Interviewer: The target is VP5, with this sequence: MIYNIYAMRDELTGFLPPTYDINDAAAMRNFRVAILRSSDSVHYMPSDYSLYRLGLYDSDTGRLIVDEVPTFLMRGEPAADSAPAAKPKRTTKTTQK

The starting minibinder has this sequence: SRKELKKLIARLIELAKEGIMDQDLIREIAKALIKADPDFTDEDAENLDGVQLNANYAEGVGQLTITAKDKKGNIIVIDAITGKIKKYPAQ

Predicted starting complex, target first:
Amino acid sequence: MIYNIYAMRDELTGFLPPTYDINDAAAMRNFRVAILRSSDSVHYMPSDYSLYRLGLYDSDTGRLIVDEVPTFLMRGEPAADSAPAAKPKRTTKTTQK
Amino acid sequence: SRKELKKLIARLIELAKEGIMDQDLIREIAKALIKADPDFTDEDAENLDGVQLNANYAEGVGQLTITAKDKKGNIIVIDAITGKIKKYPAQ
Repeated sequence: MIYNIYAMRDELTGFLPPTYDINDAAAMRNFRVAILRSSDSVHYMPSDYSLYRLGLYDSDTGRLIVDEVPTFLMRGEPAADSAPAAKPKRTTKTTQK
Repeated sequence: SRKELKKLIARLIELAKEGIMDQDLIREIAKALIKADPDFTDEDAENLDGVQLNANYAEGVGQLTITAKDKKGNIIVIDAITGKIKKYPAQ
């Protein structure tokens, strides 16, 4: 079976360890789930991370095919379920009466 | 024809958006795209063994890639949007 190779890229530190998935839709879903469920910077700073496809993995032969250039798939976004319940109040308005 | 291929690709996109992976349709589109490429032969199209689709239209990001393996072990990657094909010869 041919799998795709994926990795998150941290814009500050570079690519994280790669993973395998059956298609881009599954990898992108898992990336969104990682943002929702992570307890680290992926959750708190998701816009620092992007998901890339790096190549192919043939599980019948063990062959790895690395793309010359990684393919950008998506940038991290705050998960809707993890969004703050309320935005901070603005401090530019003065109390006047 | 180009019109018929365009209709097949549109059908594949609609099915992929619903999570349906129609192997016969994916194979038919892959064969047509290979036959349309001057660097490939009709025999290349008929030698396909396995096919799989990468499609992502859920977030408005358009990507439609067919990865095929032929009977000789070659890996053929087809960008169904541009028609570009890359062949990785068997090791």

All the structures and binding outcomes here come from computer prediction, and none from an experiment.

The first variant combines E59D and Y88R. How does it compare with the parent sequence, meaning the best design so far?

Designer: It is predicted to weaken binding. The binder's Tyr88, in its fourth strand, rests against the target's Ile65, while its loop residue Glu59 has no lasting contact. The variant cannot be placed reliably on the target. Trading an aromatic ring for a charge beside a hydrophobic residue is a plausible cause, though the edits aren't separated.

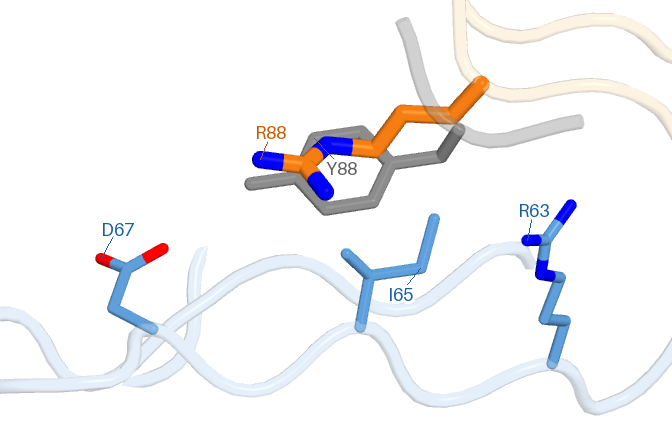
Y88R near the target's Arg63, Ile65 and Asp67, with the old side chain gray, the new one orange and target residues blue. These views use one predicted model apiece and draw its polar contacts as dashes; the discussion ignores those that don't recur across predictions.

Interviewer: What about E59G alone?

Designer: Predicted binding is essentially unchanged, so the parent sequence stays. Neither glutamate nor glycine at this binder position holds a contact with the target, which suggests the side chain contributes little.

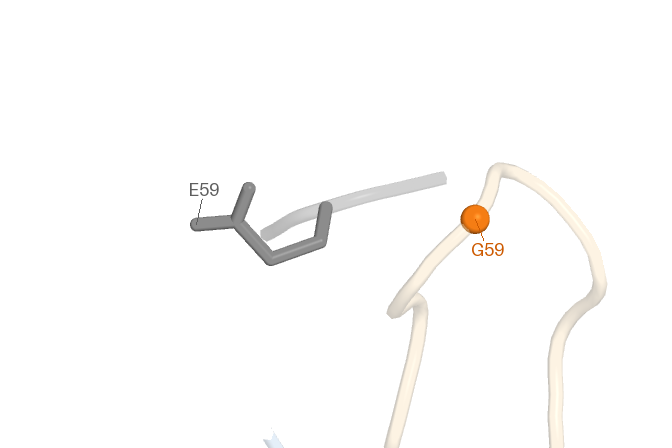
E59G, with the old binder laid onto the new pose and no target residue close enough to draw.

Interviewer: And P89A, in the loop near the binder's C-terminus?

Designer: That is computed to be neutral and isn't kept. The binder's Pro89 hydrogen-bonds to the target's Arg63 through its backbone, which alanine could also do. The variant's pose is uncertain, though, so I can't say the bond survives.

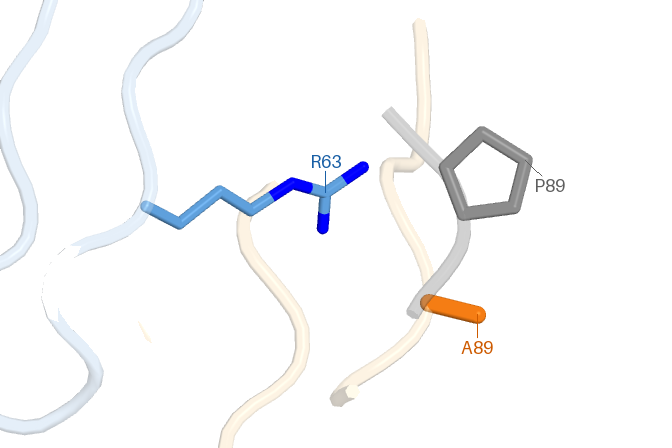
P89A beside the target's Arg63.

Interviewer: Next come Q63W and K69R, both in the binder's second strand.

Designer: Together they give a predicted loss. The binder's Gln63 only grazes the target's Asp24, Arg53 and Leu73, but its Lys69 forms salt bridges with the target's Asp58 and Asp60. No dependable pose emerges for the variant. Arginine keeps the charge but changes its shape, and tryptophan adds much bulk, so either could be responsible.

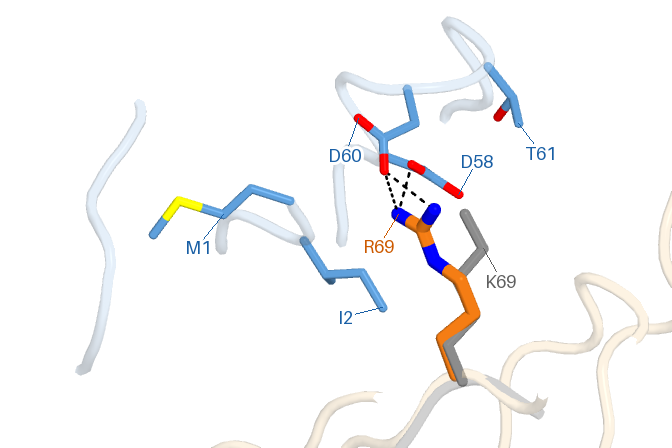
K69R among the target's Met1, Ile2, Asp58, Asp60 and Thr61.

Interviewer: What does I75A do?

Designer: It is computed to be unfavorable. Ile75, in the binder's third strand, nestles against the target's Ile2 and Ile65. With alanine the binding geometry becomes uncertain, and I infer that a methyl group is too short to cover those hydrophobic side chains.

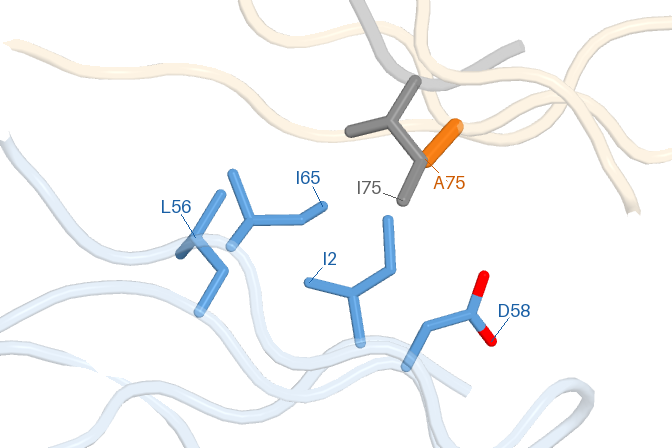
I75A with the target's Ile2, Leu56, Asp58 and Ile65.

Interviewer: Suppose Q52K is paired with E59D.

Designer: There is no real change in predicted binding, and the parent sequence stands. The binder's loop residue Gln52 lies against the target's Ile2 and hydrogen-bonds to its backbone. Lysine still touches Ile2 but bonds to the target's Asn4 instead, and the binder's Thr67 picks up the target's Leu56. Asp59 on the binder finds no steady partner. Since E59D is tolerated here, Y88R looks the likelier cause of the first variant's loss.

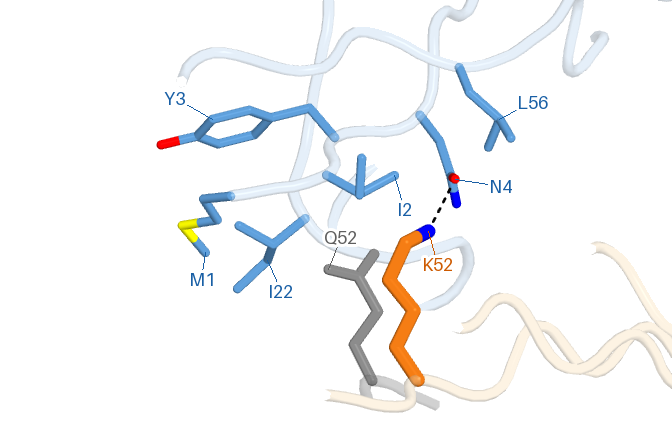
Q52K near the target's Met1, Ile2, Tyr3, Asn4, Ile22 and Leu56.

Interviewer: How about T67F with Y88E?

Designer: The pair is predicted to weaken binding. In the parent sequence, the binder's Thr67, on the second strand, meets the target's Ile2, and its Tyr88 covers the target's Ile65. The variant has no trustworthy pose. Glutamate is a poor chemical match for isoleucine, but I can't separate its effect from the phenylalanine's.

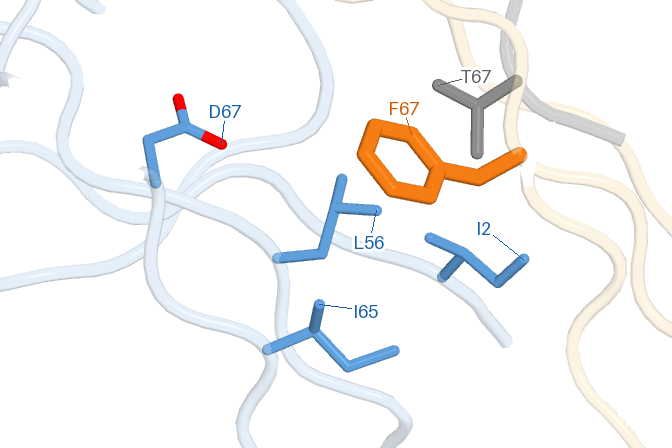
T67F with the target's Ile2, Leu56, Ile65 and Asp67.

Interviewer: And T67Y by itself?

Designer: That brings a predicted gain and becomes the parent sequence. Where threonine reaches only the target's Ile2, tyrosine spreads across Ile2, Asn4 and Leu56 and hydrogen-bonds to Asn4. A ring with a polar tip seems to suit this mixed patch. The binder's Asn54 also gains a hydrogen bond to the target's Asp24, while its Lys69 and Ile75 settle against the target's Ile2 and Asp58, respectively.

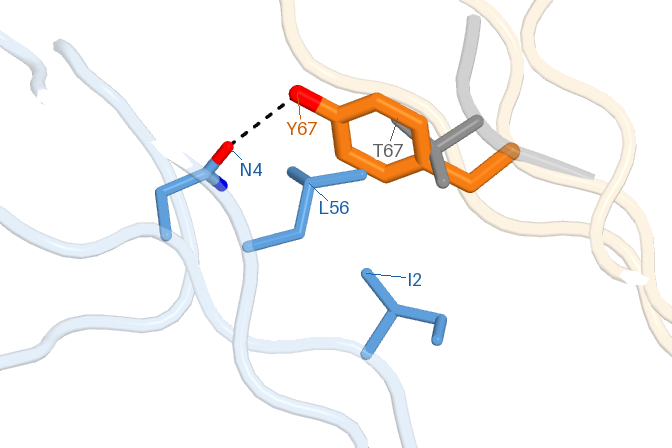
T67Y with the target's Ile2, Asn4 and Leu56.

Interviewer: On that background, what happens with Q52W and Y88E?

Designer: The predicted loss is large. The edits replace the binder's Gln52, which bonds to the backbone of the target's Ile2, and its Tyr88, which lies on the target's Ile65. Where the variant sits is unclear. Every variant with a charge at binder position 88 has fared worse, although always alongside another edit.

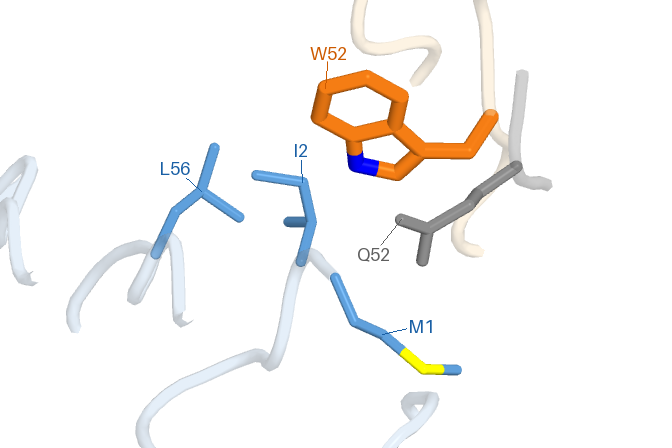
Q52W near the target's Met1, Ile2 and Leu56.

Interviewer: What about Y67H together with K69Y?

Designer: They are computed to be strongly unfavorable. The binder gives up the Tyr67 ring that spans the target's Ile2, Asn4 and Leu56, and the Lys69 charge that pairs with the target's Asp58 and Asp60. The prediction offers no reliable replacement contacts. Tyrosine cannot form salt bridges with those aspartates, which may be part of the reason.

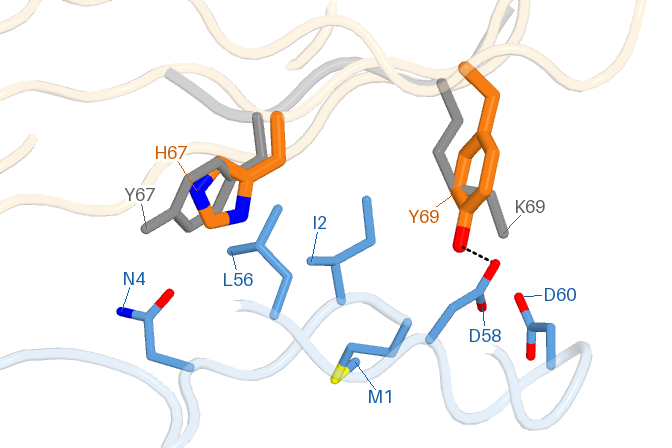
K69Y and Y67H with the target's Met1, Ile2, Asn4, Leu56, Asp58 and Asp60.

Interviewer: And Q52V with K69V?

Designer: That variant is predicted to weaken binding sharply. Valine side chains can supply neither the hydrogen bond from the binder's Gln52 to the target's Ile2 nor the salt bridges from its Lys69. The pose is unresolved, so the blame can't be divided, but this is another loss in which the lysine goes.

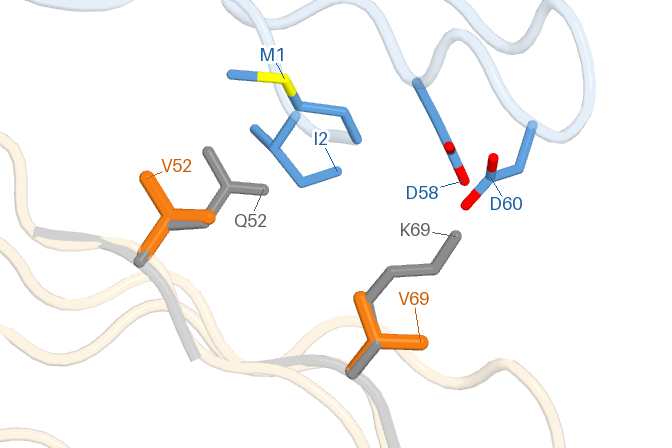
K69V and Q52V, with the variant laid onto the earlier design's pose, near the target's Met1, Ile2, Asp58 and Asp60.

Interviewer: The next variant has Q52D and Y67S.

Designer: It is predicted to strengthen binding greatly, and it takes over as the parent sequence. Locally the binder gives up contacts: its Asp52 no longer holds the target's Ile2, and its Ser67 keeps only the target's Leu56. But the whole binder shifts. Its Asn56 gains contact with the target's Asn23 and a hydrogen bond to the backbone of Asp24, and its Lys69 now lies against the target's Asp58. The binder's Asn54 lets go of Asp24, and its Ile75 leaves Asp58. Smaller side chains may permit a better overall seating, though neither edit can be credited alone.

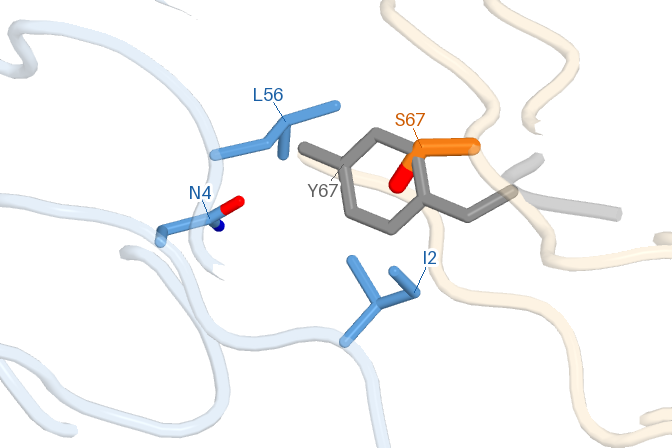
Y67S with the target's Ile2, Asn4 and Leu56.

Interviewer: From there, what do Q63L and K69I give?

Designer: A large predicted loss. The binder's Gln63 now hydrogen-bonds to the target's Arg53, and its Lys69 touches the target's Ile2 while pairing with Asp58 and Asp60. The variant can't be positioned with any certainty. Both replacements are pure hydrocarbon, so they presumably leave those charged target residues without partners.

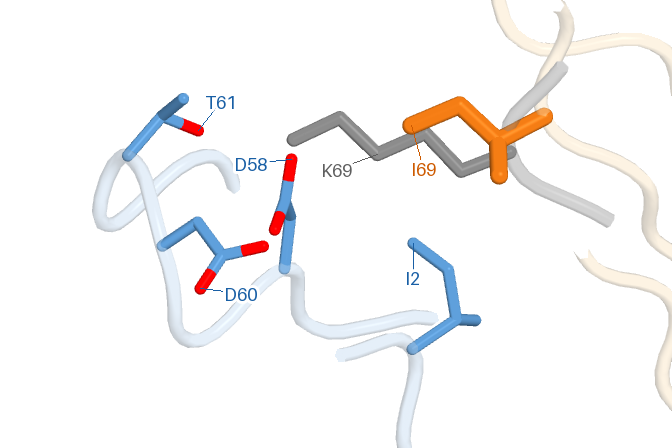
K69I, with the variant laid onto the earlier design's pose, near the target's Ile2, Asp58, Asp60 and Thr61.

Interviewer: How do V61T and S67T fare?

Designer: They are computed to be unfavorable. The binder's loop residue Val61 brushes the target's Thr71 and Phe72, and threonine there brushes only Phe72. At binder position 67, threonine meets the target's Leu56 just as serine does. Such small contact differences don't explain the result.

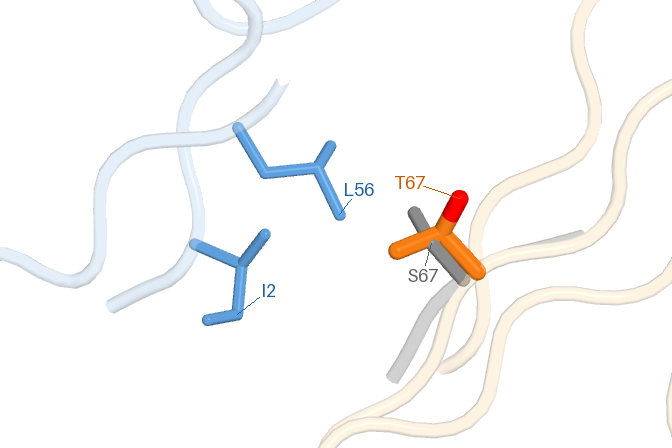
S67T beside the target's Ile2 and Leu56.

Interviewer: What about E18D with K69E?

Designer: This combination is predicted to weaken binding. Position 18, in the binder's first helix, skims the target's Ala25 with either residue. The binder's Glu69 still touches the target's Ile2, but the salt bridges are gone and its negative charge sits close to the target's Asp58 and Asp60. That repulsion is the likeliest explanation.

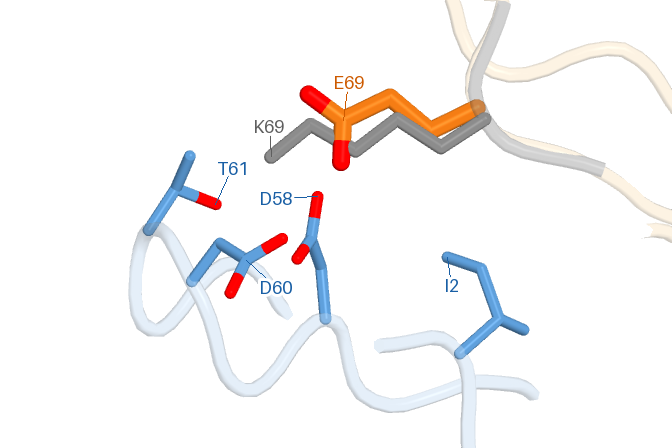
K69E with the target's Ile2, Asp58, Asp60 and Thr61.

Interviewer: And G19L with A58L?

Designer: A steep predicted loss follows. The binder's loop residue Gly19 lies just within reach of the target's Asn23 and Ala25. Its Ala58, in the first strand, lightly touches the target's Asp24, Thr71, Phe72 and Leu73. Leucine may be too large for either spot, but without a dependable pose, crowding is only a guess.

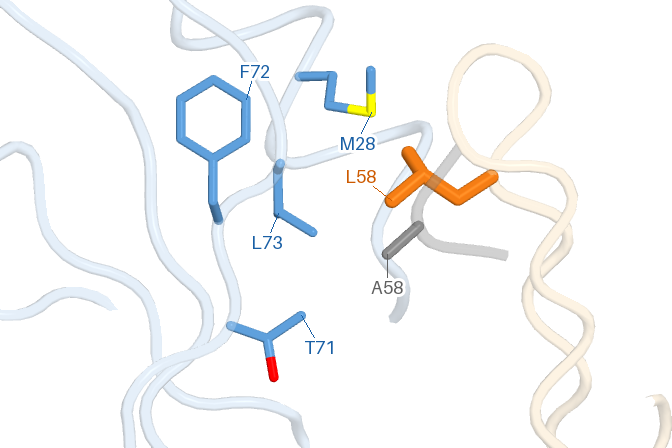
A58L near the target's Met28, Thr71, Phe72 and Leu73.

Interviewer: Then M21Q and G60K, both in binder loops?

Designer: They are computed to be favorable, and both pass into the parent sequence. Binder residue 21 stays at the fringe of the target's Asn23. The binder's Gly60 has no stable contact, whereas Lys60 lies against the target's Phe72, and the binder's Asn54 gains a hydrogen bond to the target's Asn4. Lysine's long carbon chain suits an aromatic ring, so that contact may help, though G60K isn't isolated.

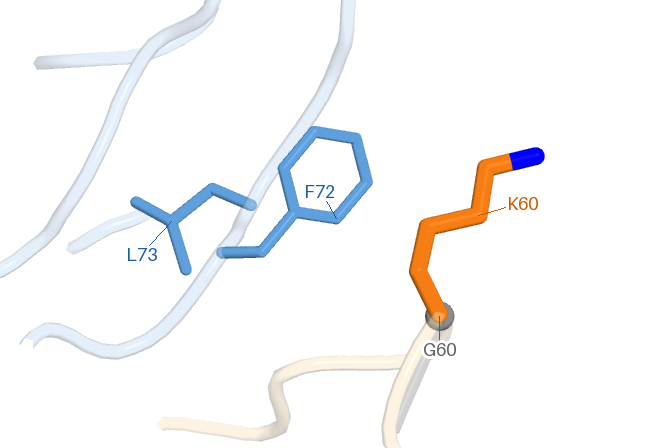
G60K with the target's Phe72 and Leu73.

Interviewer: What does N56K do on its own?

Designer: It is predicted to weaken binding severely. Asn56, in the binder's first strand, fits against the target's Asn23 and Asp24 and bonds to the Asp24 backbone. Lysine loses that bond and reaches the target's Asn4, where it makes a new one, but it also presses its positive charge against the target's Arg53. The binder's Asn54 loses its bonds to the target's Asn4 and Ile22 backbone, and its Thr65 loses its bond to Arg53. The long, charged side chain appears to disrupt the whole polar network.

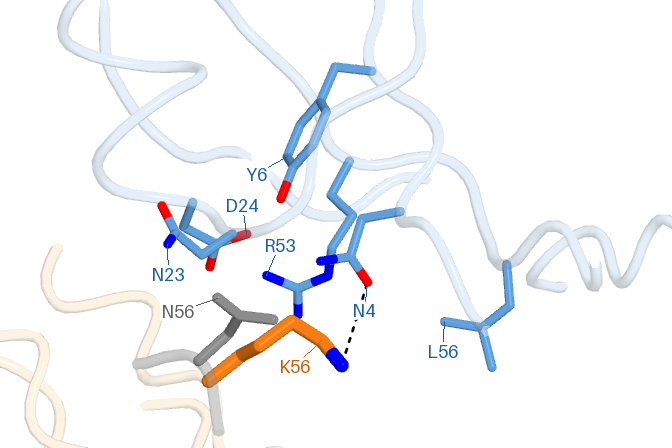
N56K among the target's Asn4, Tyr6, Asn23, Asp24, Arg53 and Leu56.

Interviewer: And G19I with N54H?

Designer: The result is a predicted loss. In the first strand, the binder's Asn54 links the target's Asn4 and Ile22 backbone through hydrogen bonds, while histidine merely leans on the target's Ile2. The binder's Ile19 has no steady contact, its Asn56 slips off the target's Asn23, and its Ile75 regains the target's Asp58. The missing hydrogen bonds probably matter, although G19I could contribute.

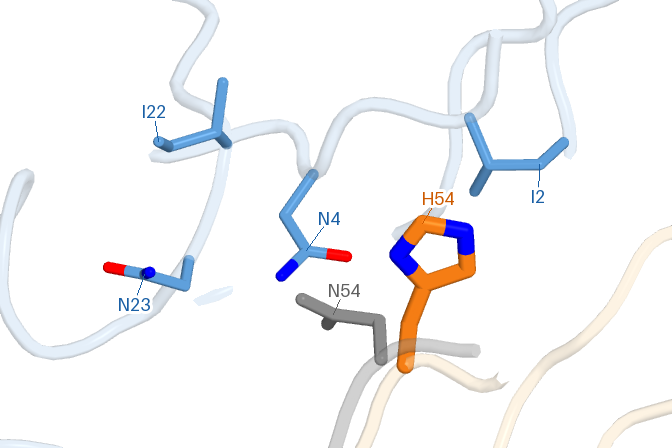
N54H with the target's Ile2, Asn4, Ile22 and Asn23.

Interviewer: Which design comes out best overall?

Designer: The one carrying M21Q, Q52D, G60K and T67S relative to the start. It is predicted to bind far more strongly than the starting design, and its modelled interface is well defined. Its sequence is: SRKELKKLIARLIELAKEGIQDQDLIREIAKALIKADPDFTDEDAENLDGVDLNANYAEKVGQLTISAKDKKGNIIVIDAITGKIKKYPAQ

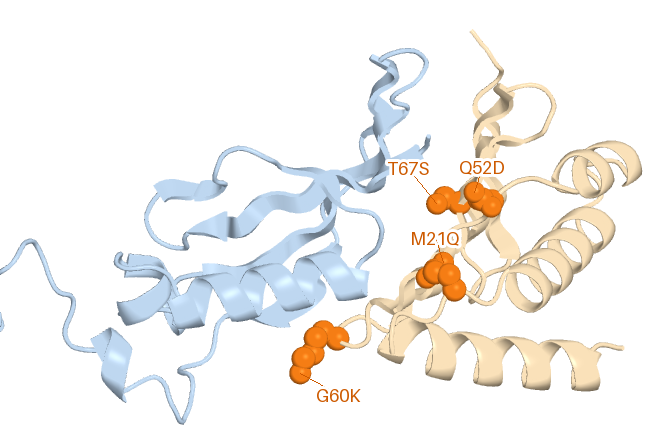
The whole final complex, with the target pale blue, the binder pale orange and side chains that differ from the start as orange spheres.

Interviewer: So what does this target want from a binder?

Designer: The predictions favor short, neutral polar side chains facing the target's Asn4, Arg53 and the stretch from Ile22 to Asp24. The binder's Asn54 and Asn56 hydrogen-bond to Asn4 and the backbone of that stretch, while its Gln63 and Thr65 engage Arg53.

They also favor lysine at binder position 69, facing the target's Asp58 and Asp60. Every variant replacing it fares worse, though each has another edit too. Hydrophobic cover comes from the binder's Ile75, over the target's Ile2 and Ile65, and its Tyr88, over Ile65.

At binder position 67, tyrosine helps in the earlier pose, but the best design has serine against the target's Leu56, together with aspartate at binder position 52. Further contacts join the binder's Lys60 to the target's Phe72, its Lys86 to the target's Glu68, and its Pro89 backbone and Gln91 to the target's Arg63. Binder position 59 appears tolerant.

The predictions argue most directly against lysine at binder position 56, beside the target's Arg53, and against shrinking the binder's Ile75. Paired edits also caution against an acidic or uncharged residue at binder position 69, a charge at 88, histidine at 54, and added bulk at 19 or 58.